# Nanobody replacements against a DUF952 domain-containing protein

The starting design was a 114-residue nanobody, modelled with CDR2 lying across loops and helices of a DUF952 domain-containing protein from Actinomycetes. Nothing was measured in a lab: every structure and every effect on binding was computed.

Target: MIYHLAEPADWEQAHDSGAYDSSTRGIRLEQQGFIHACKDHDQLKRVAQTIYADKPQLLLLTMDEEKLEAAGLEVRYEPGDSRDPNSEVFPHIYGGAIPLDLIECERYQA

Starting nanobody: QVQLVESGGGLVQAGGSLRLSCAASGSSSSLKAVGWYRQAPGKQRELVAAIYGDLFTFYADSVKGRFTLSRDNAKNTVYLQMNSLKPEDTAVYYCNVLPSGEYWGQGTQVTVSS

Computed backbone of the complex, before any changes:
Amino acid sequence: MIYHLAEPADWEQAHDSGAYDSSTRGIRLEQQGFIHACKDHDQLKRVAQTIYADKPQLLLLTMDEEKLEAAGLEVRYEPGDSRDPNSEVFPHIYGGAIPLDLIECERYQA
Amino acid sequence: QVQLVESGGGLVQAGGSLRLSCAASGSSSSLKAVGWYRQAPGKQRELVAAIYGDLFTFYADSVKGRFTLSRDNAKNTVYLQMNSLKPEDTAVYYCNVLPSGEYWGQGTQVTVSS
């Protein structure tokens, strides 16, 4: 399982289109080329505290890597800072927007 | 209330380098997620690079490999190192929090001569 923190507005927009295409706060899939994710709850918590500290309401999106791959998306584990190969490694989801039926959504509990 | 102040712009030859600084005035908690934007005359402001704490970064394709973000937590400052500058990098550069608020600073002019 891999995880993603979503703003409610981005999740609502995904219902209109049938697929989720936000990469991280302030950056869309088309700008980044992939959707940013977290490998575990420890990494997820640090992302929430670092870039979403000012947001009281977030959604936790949970995805199965095997189901993503079966749907034609690719999960790559890559450094978070492309200019620093020693930076922390994050899962990145390539191949396009994620169909909603591959995503389990719940309220994020910090 | 946090305000971000840009500095370090100037006139430079193509192929040259500049380092821009983004410093917070006021609260020390404001520099977790910072983006650098640029606006050339007659164009929309565009995000060119972003740094999210010590976790990850973003670079637009047009600057990837030439620009590098870093931060100095002791100085509460984010730096944009710009190398191999091209005339098309000529713009006013702004930093802001991510997602950007309504406030924008004066920016810092970068002019790259051919």

Numbering runs sequentially along each chain, not by an antibody scheme. The binder's CDR2 presented Tyr52, Leu55, Phe56 and Phe58 to the target, and its Thr57 hydrogen-bonded to target Gly80 and Asp81. Nearby, CDR1 touched target Thr50, CDR3 met target Arg25, and framework Thr68 hydrogen-bonded to target Arg83.

Each trial made replacements in the best design so far, called the reference, and was compared with it.

## Trial 1: F58W and Y59F

In CDR2, binder Phe58 rested against target Ile27, Gln31 and Gln32, and binder Tyr59 against target Arg83. Predicted engagement of the target waned sharply with F58W and Y59F. No reliable pose emerged, so the bulkier ring and the missing hydroxyl both remained suspects.

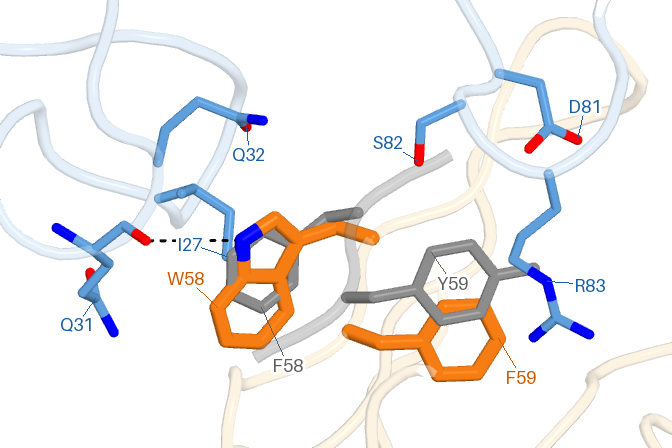
F58W and Y59F near target Ile27, Gln31, Gln32 and Arg83, with old side chains gray, new ones orange and target residues blue. Each close-up shows one of several predicted models, with close polar atoms joined by dashes; the description keeps to bonds found in a majority of the models.

## Trial 2: L55F and F56W

Binder Leu55 touched target Val47, Thr50 and Phe90, while binder Phe56 touched target Thr24, His36, Gly80 and Phe90. The computed binding call for L55F with F56W was a gain, and the variant became the reference.

Both positions kept their partners. Phe55 added target Arg46 and Ile51, and Trp56 added target Val47, Ile51 and a hydrogen bond to Thr24. The larger rings probably filled this largely hydrophobic patch better, with the indole NH offering a donor that phenylalanine lacks.

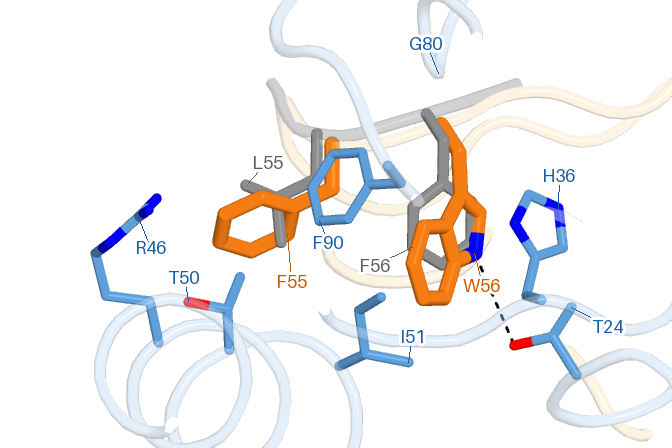
L55F and F56W among target Thr24, His36, Arg46, Ile51 and Phe90.

## Trial 3: S28I and L98I

Binder Ser28, in CDR1, had no lasting target contact; binder Leu98, in CDR3, made a backbone hydrogen bond to target Arg25. The prediction was that S28I with L98I greatly weakened binding. The complex could not be placed with confidence, and the earlier contacts offered no explanation.

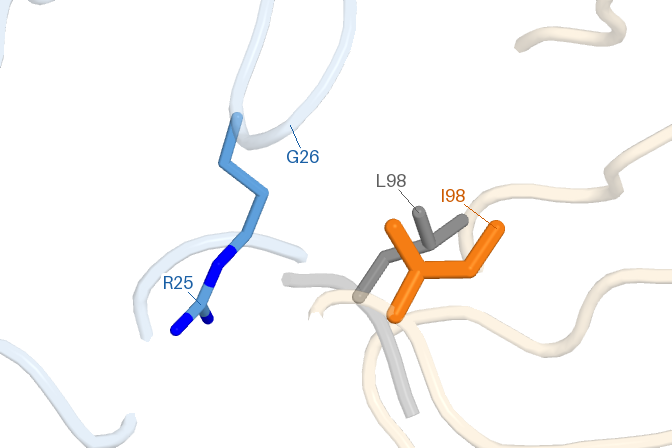
L98I beside target Arg25 and Gly26.

## Trial 4: Y52D and G53P

Binder Tyr52 lay against target Thr24, Arg25, Ile27 and Ile51 and hydrogen-bonded to the Arg25 backbone. Its neighbour Gly53 grazed target Thr50. With Y52D and G53P, modelled binding went far down, leaving no dependable pose. Aspartate may have been a poor fit among the isoleucines, or proline may have strained CDR2.

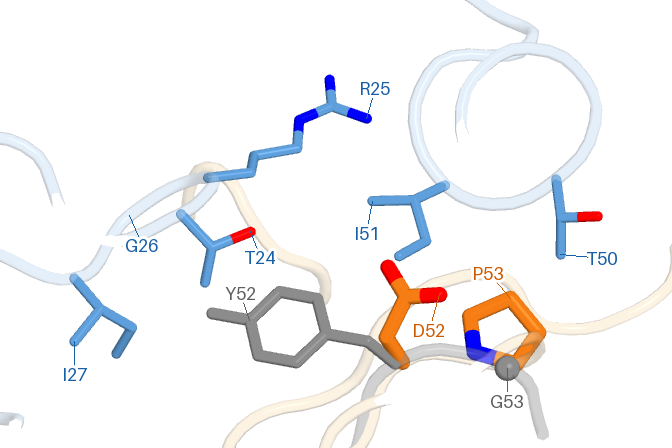
Y52D and G53P near target Thr24, Arg25, Ile27, Thr50 and Ile51.

## Trial 5: K32N and W56F

Binder Lys32, in CDR1, leaned on target Thr50, and binder Trp56 occupied the patch around target Thr24, His36 and Phe90. K32N with W56F rendered the binder much less potent in predicted binding.

The nanobody moved: Phe56 now met target Trp11 and Glu12, and Asn32 brushed target Cys105. Losing the indole may have loosened the anchor, although phenylalanine had served there in the starting design.

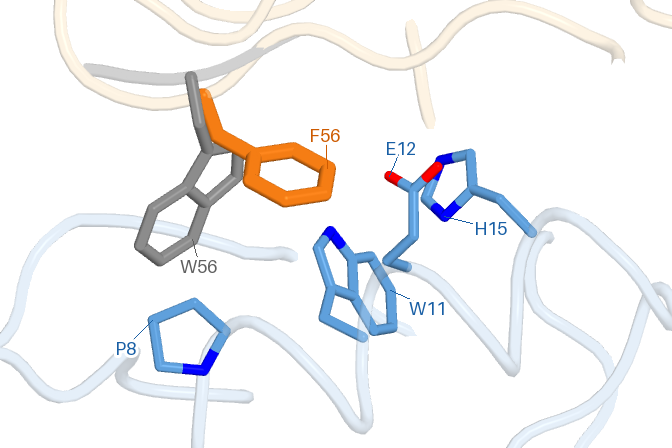
W56F with target Pro8, Trp11, Glu12 and His15.

## Trial 6: Y52W and F58S

Binder Tyr52 and Phe58 both touched target Ile27, with Phe58 also covering target Gln31 and Gln32. Under Y52W and F58S, the binder's computed hold was far looser, and its placement was uncertain. Serine would leave much of that surface uncovered, while tryptophan might crowd the target's loop.

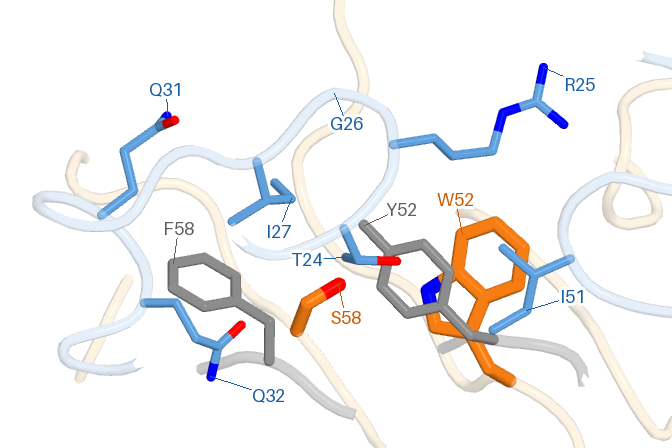
Y52W and F58S near target Arg25, Ile27, Gln31 and Gln32.

## Trial 7: W56I and F58W

Binder Trp56 spanned the patch from target Thr24 to Phe90, and binder Phe58 covered target Ile27. Modelled engagement fell steeply in the W56I and F58W variant, which had no trustworthy pose. Isoleucine lacks the indole's flat face and donor, but F58W had now appeared in two large losses, so either could have been responsible.

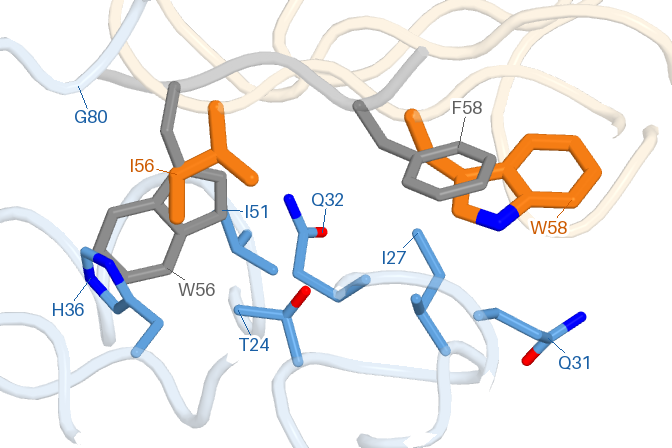
W56I and F58W near target Thr24, Ile27, Gln32 and His36.

## Trial 8: F55K and W56R

Binder Phe55 and Trp56 shared target Val47, Ile51 and Phe90. The predicted call for F55K with W56R was a heavy loss, with no settled pose. Burying positive charges against nonpolar side chains, close to target Arg46, was probably costly.

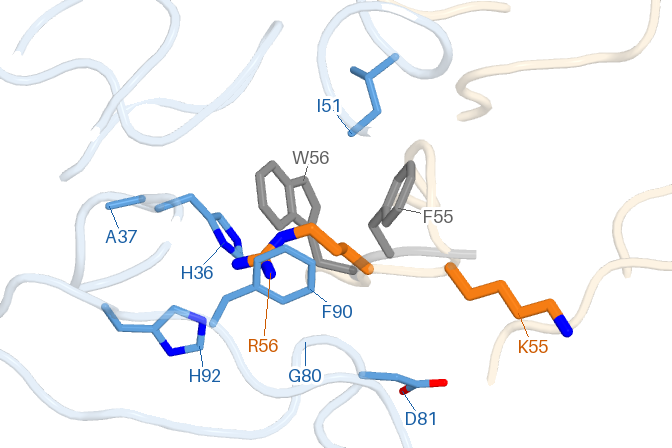
F55K and W56R near target His36, Ile51, Asp81 and Phe90.

## Trial 9: V34L and Y52F

Binder Val34, in CDR1, made no persistent target contact, whereas binder Tyr52 hydrogen-bonded to the target's Arg25 backbone. V34L with Y52F was expected to weaken binding.

Phe52 kept the packing but lost the hydrogen bond, and Leu34 stayed clear of the target. The cost could have come from that bond or from leucine disturbing the nanobody's own packing.

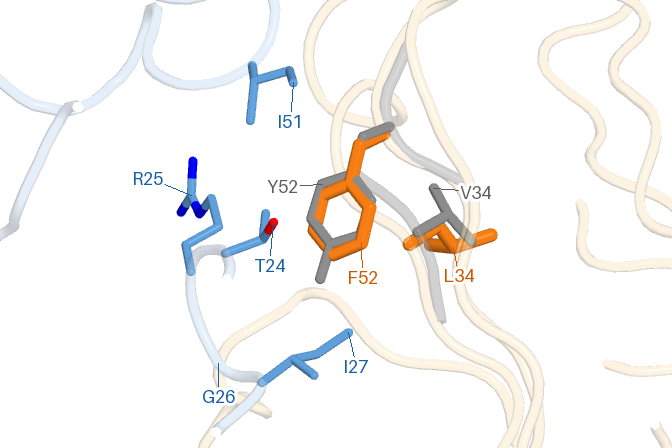
V34L and Y52F, with target Thr24, Arg25, Ile27 and Ile51.

## Trial 10: Y52M and P99G

Binder Tyr52 and CDR3's Pro99 both pressed against target Arg25. With Y52M and P99G, computed binding stayed about level, and the reference was kept.

Met52 retained target Thr24, Ile27 and Ile51 but left Arg25, which Gly99 only skimmed. Other binder residues may have compensated: Ala33 met target Arg25, Leu47 met target Ile27, and Phe55 formed a backbone hydrogen bond with target Asp81.

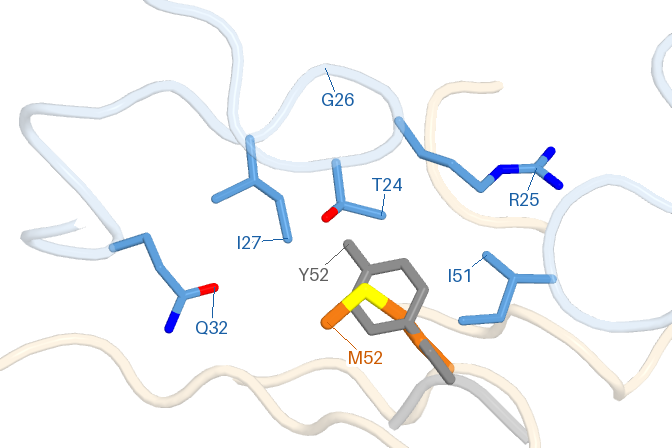
Y52M among target Thr24, Arg25, Ile27 and Ile51.

## Trial 11: Y52F and L98I

Binder Tyr52 and Leu98 each hydrogen-bonded to target Arg25. Y52F with L98I made the binder more potent in predicted binding, and both replacements entered the reference.

Phe52 packed as tyrosine had, without the hydrogen bond. Ile98 kept its backbone bond and added target Gly26, while binder Pro99 left Arg25. Isoleucine's branch close to the backbone may have suited this loop. Each replacement had previously lost with another partner, so neither could be credited alone.

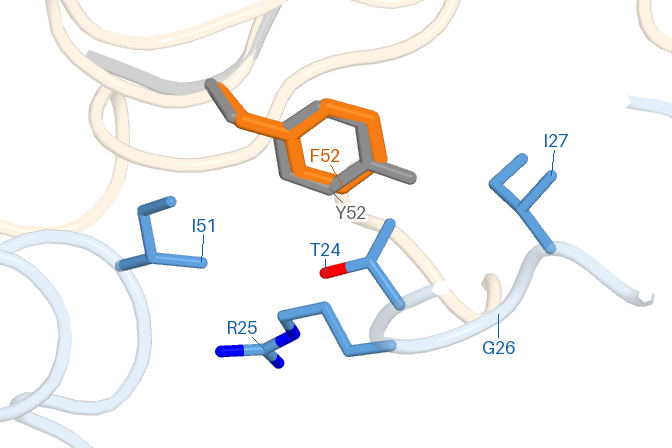
Y52F beside target Thr24, Arg25, Gly26, Ile27 and Ile51.

## Trial 12: K32H and F52Y

Binder Lys32 touched target Thr50, and binder Phe52 sat among target Thr24, Arg25, Ile27 and Ile51. K32H with F52Y left the modelled hold much looser and the pose unresolved. Tyrosine had fitted earlier references, which suggested trouble with histidine or with tyrosine in the presence of binder Ile98.

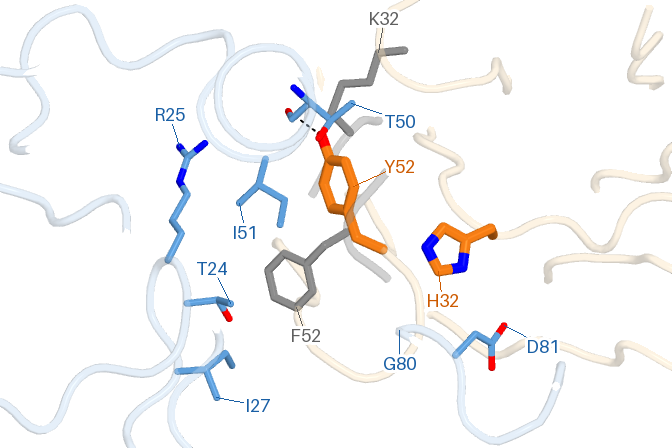
K32H and F52Y near target Arg25, Ile27, Thr50 and Ile51.

## Trial 13: F52Y and T57L

Binder Phe52 lay against target Arg25. Binder Thr57 paired backbones with target Gly80, and both touched and hydrogen-bonded to target Asp81. Predicted engagement dropped sharply with F52Y and T57L.

Tyr52 regained its bond to the Arg25 backbone, but Leu57 merely rested on Asp81, and binder Lys32 left target Thr50. The loss of position 57's hydrogen bonds was a plausible cause.

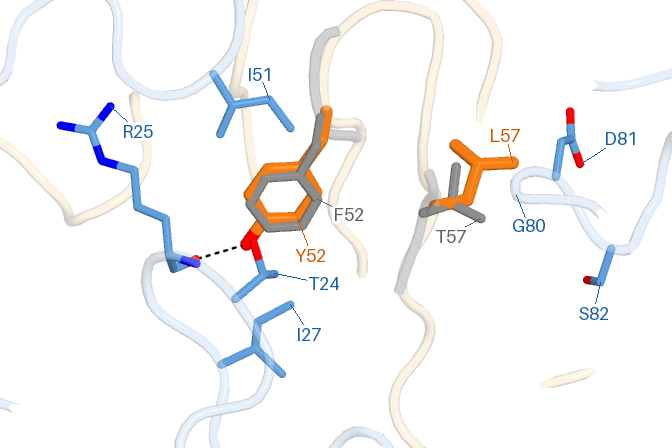
F52Y and T57L near target Arg25, Ile27, Gly80 and Asp81.

## Trial 14: T57Y and F58Y

Binder Thr57 was tied to target Gly80 and Asp81, next to binder Phe58 on target Ile27, Gln31 and Gln32. The computed call for T57Y with F58Y was a loss.

Tyr58 kept those partners, but Tyr57 touched Asp81 without either hydrogen bond. Binder Trp56 exchanged target Gly80 for Cys38, and binder Thr68 stopped packing against target Arg83. A large residue at 57 probably displaced this edge of the interface.

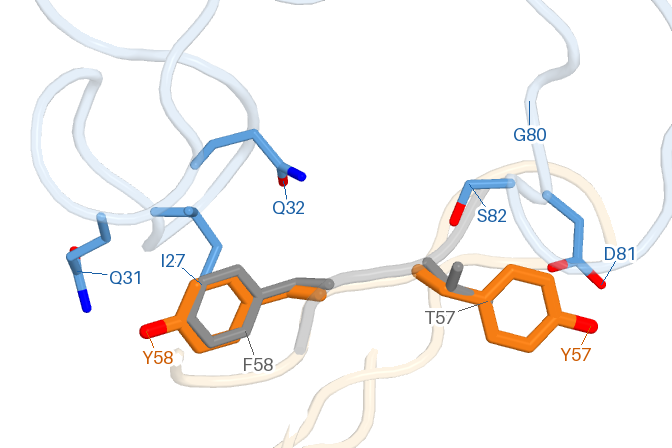
T57Y and F58Y near target Ile27, Gln32, Gly80 and Asp81.

## Trial 15: K32Y and T57S

Binder Lys32 rested on target Thr50, and binder Thr57 bonded to target Gly80 and Asp81. K32Y with T57S was predicted to weaken binding severely, and gave no credible pose. Serine preserves a hydroxyl, so a ring at 32 or the loss of threonine's methyl may have been the problem.

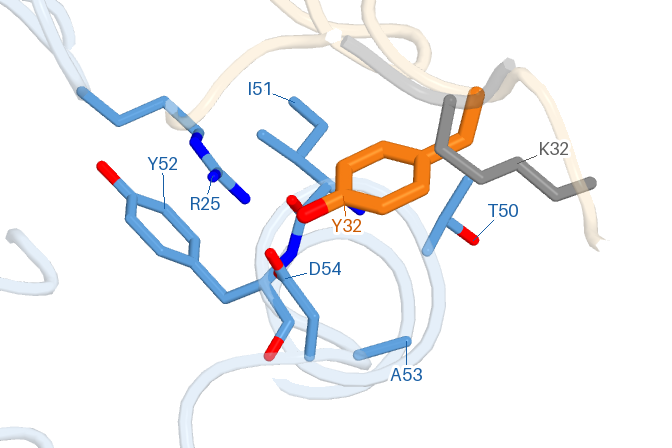
K32Y near target Thr50, Ile51 and Ala53.

## Trial 16: W56G and F58L

Binder Trp56 lay against target residues including His36, Ile51 and Phe90, and binder Phe58 against target Ile27, Gln31 and Gln32. Modelled binding plunged with W56G and F58L, and the pose was indeterminate. Removing both rings presumably sacrificed much buried surface, and glycine may have slackened the loop.

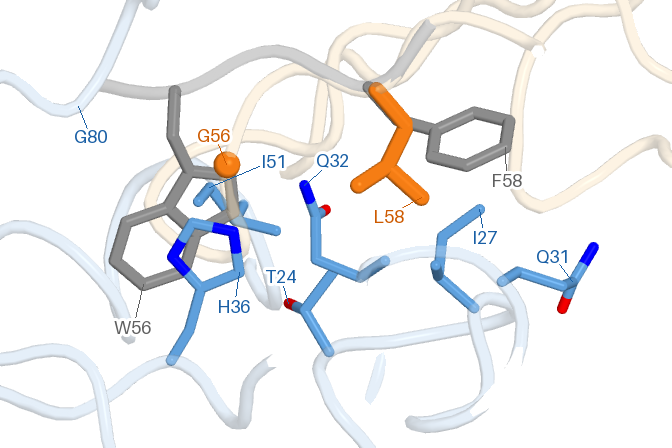
W56G and F58L near target Ile27, Gln32, His36 and Ile51.

## Trial 17: K32N and D54N

Binder Lys32 touched target Thr50, while CDR2's Asp54 had no regular partner on the target. K32N with D54N raised the predicted binding potency, and the variant became the reference.

Asn32 stayed against Thr50 and hydrogen-bonded to its backbone, a job suited to a short amide. Asn54 remained out of contact, though removing a charge may have mattered. The new bond was a possible explanation, but K32N had not prevented a large loss alongside W56F.

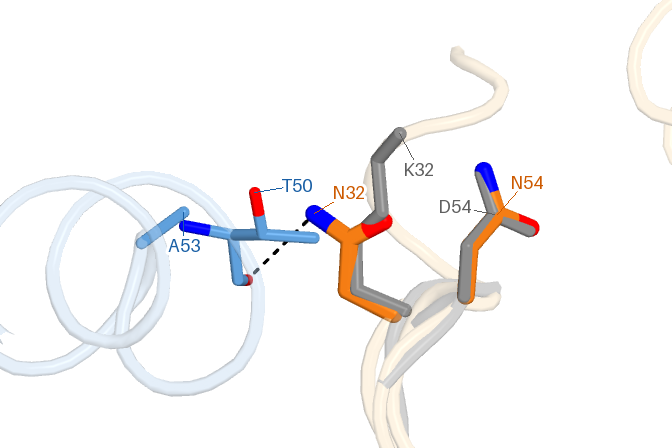
K32N and D54N near target Thr50 and Ala53.

## Trial 18: F52L and I98L

Binder Phe52 touched target Thr24, Arg25, Ile27 and Ile51; binder Ile98 bonded to target Arg25 and touched Gly26 and Ile27. With F52L and I98L, the expected hold was looser.

Leu52 lost Ile27, Leu98 kept only its backbone bond, and binder Trp56 lost its bond to target Thr24. Binder Leu47 reached target Ile27 and binder Phe55 bonded to the target's Asp81 backbone, but these apparently did not offset the thinner packing.

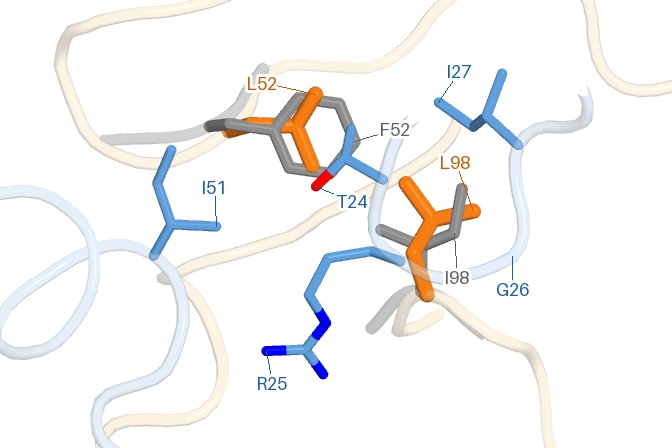
F52L and I98L beside target Arg25, Gly26, Ile27 and Ile51.

## Trial 19: F52Y and P99T

Binder Phe52 lay along the target's Thr24 to Ile27 loop, and binder Pro99 touched target Gly26. Computed engagement weakened greatly with F52Y and P99T.

The nanobody adopted another pose, with Tyr52 hydrogen-bonding to target Arg46 and Glu88 and lying in the patch around Val47 and Phe90. Thr99 had no stable contact. The hydroxyl may have favored this arrangement, or CDR3 may have needed proline's rigidity in this reference.

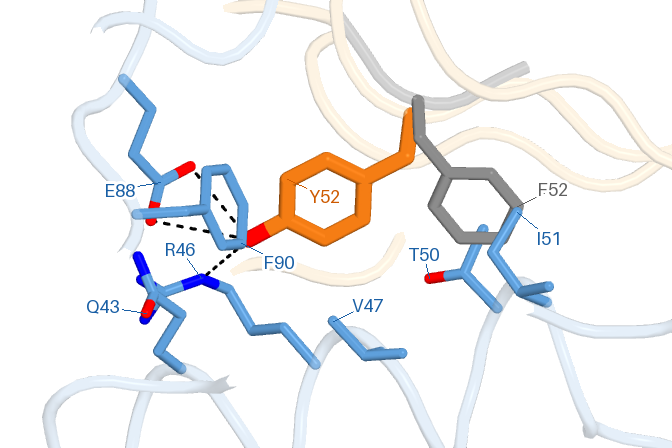
F52Y with target Arg46, Val47, Glu88 and Phe90.

## The best design

The best design came from trial 17 and carried K32N, Y52F, D54N, L55F, F56W and L98I. Its interface was modelled with confidence, and its predicted binding was far better than the starting design's.

Final nanobody: QVQLVESGGGLVQAGGSLRLSCAASGSSSSLNAVGWYRQAPGKQRELVAAIFGNFWTFYADSVKGRFTLSRDNAKNTVYLQMNSLKPEDTAVYYCNVIPSGEYWGQGTQVTVSS

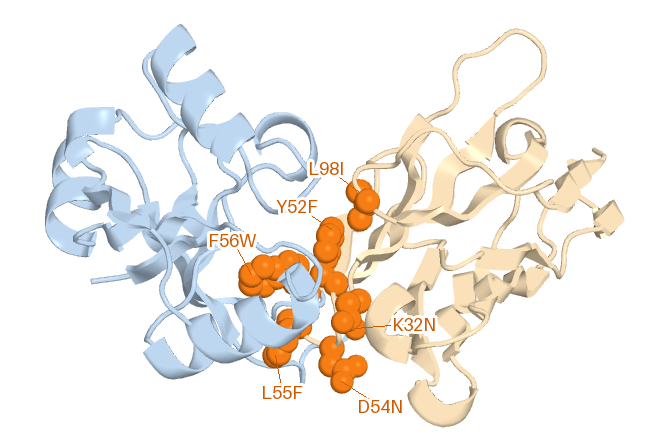
The whole final complex, with the target pale blue, the binder pale orange and side chains that differ from the start as orange spheres.

## What the target wants from a binder

The predictions favored an aromatic CDR2: binder Phe55 and Trp56 on the patch around target Val47, Ile51 and Phe90, with Trp56 hydrogen-bonding to target Thr24, and binder Phe58 over target Ile27, Gln31 and Gln32. Binder position 52 suited a hydrophobic side chain reaching target Ile27 and Ile51. Phenylalanine paired with Ile98 did best, and the tyrosine hydrogen bond was dispensable.

Around this core, the predictions favored small polar residues: binder Thr57 bonding to target Gly80 and Asp81, and binder Asn32, introduced with Asn54, bonding to the target's Thr50 backbone. Binder Tyr59 and Thr68 stayed against target Arg83.

Variants fared poorly with charges at binder positions 52, 55 or 56, smaller residues at 56 or 58, tryptophan at 58, bulk at 57, rings at 32, or tyrosine restored at 52 alongside Ile98. Every trial paired two replacements, so these preferences remain inferences from combinations.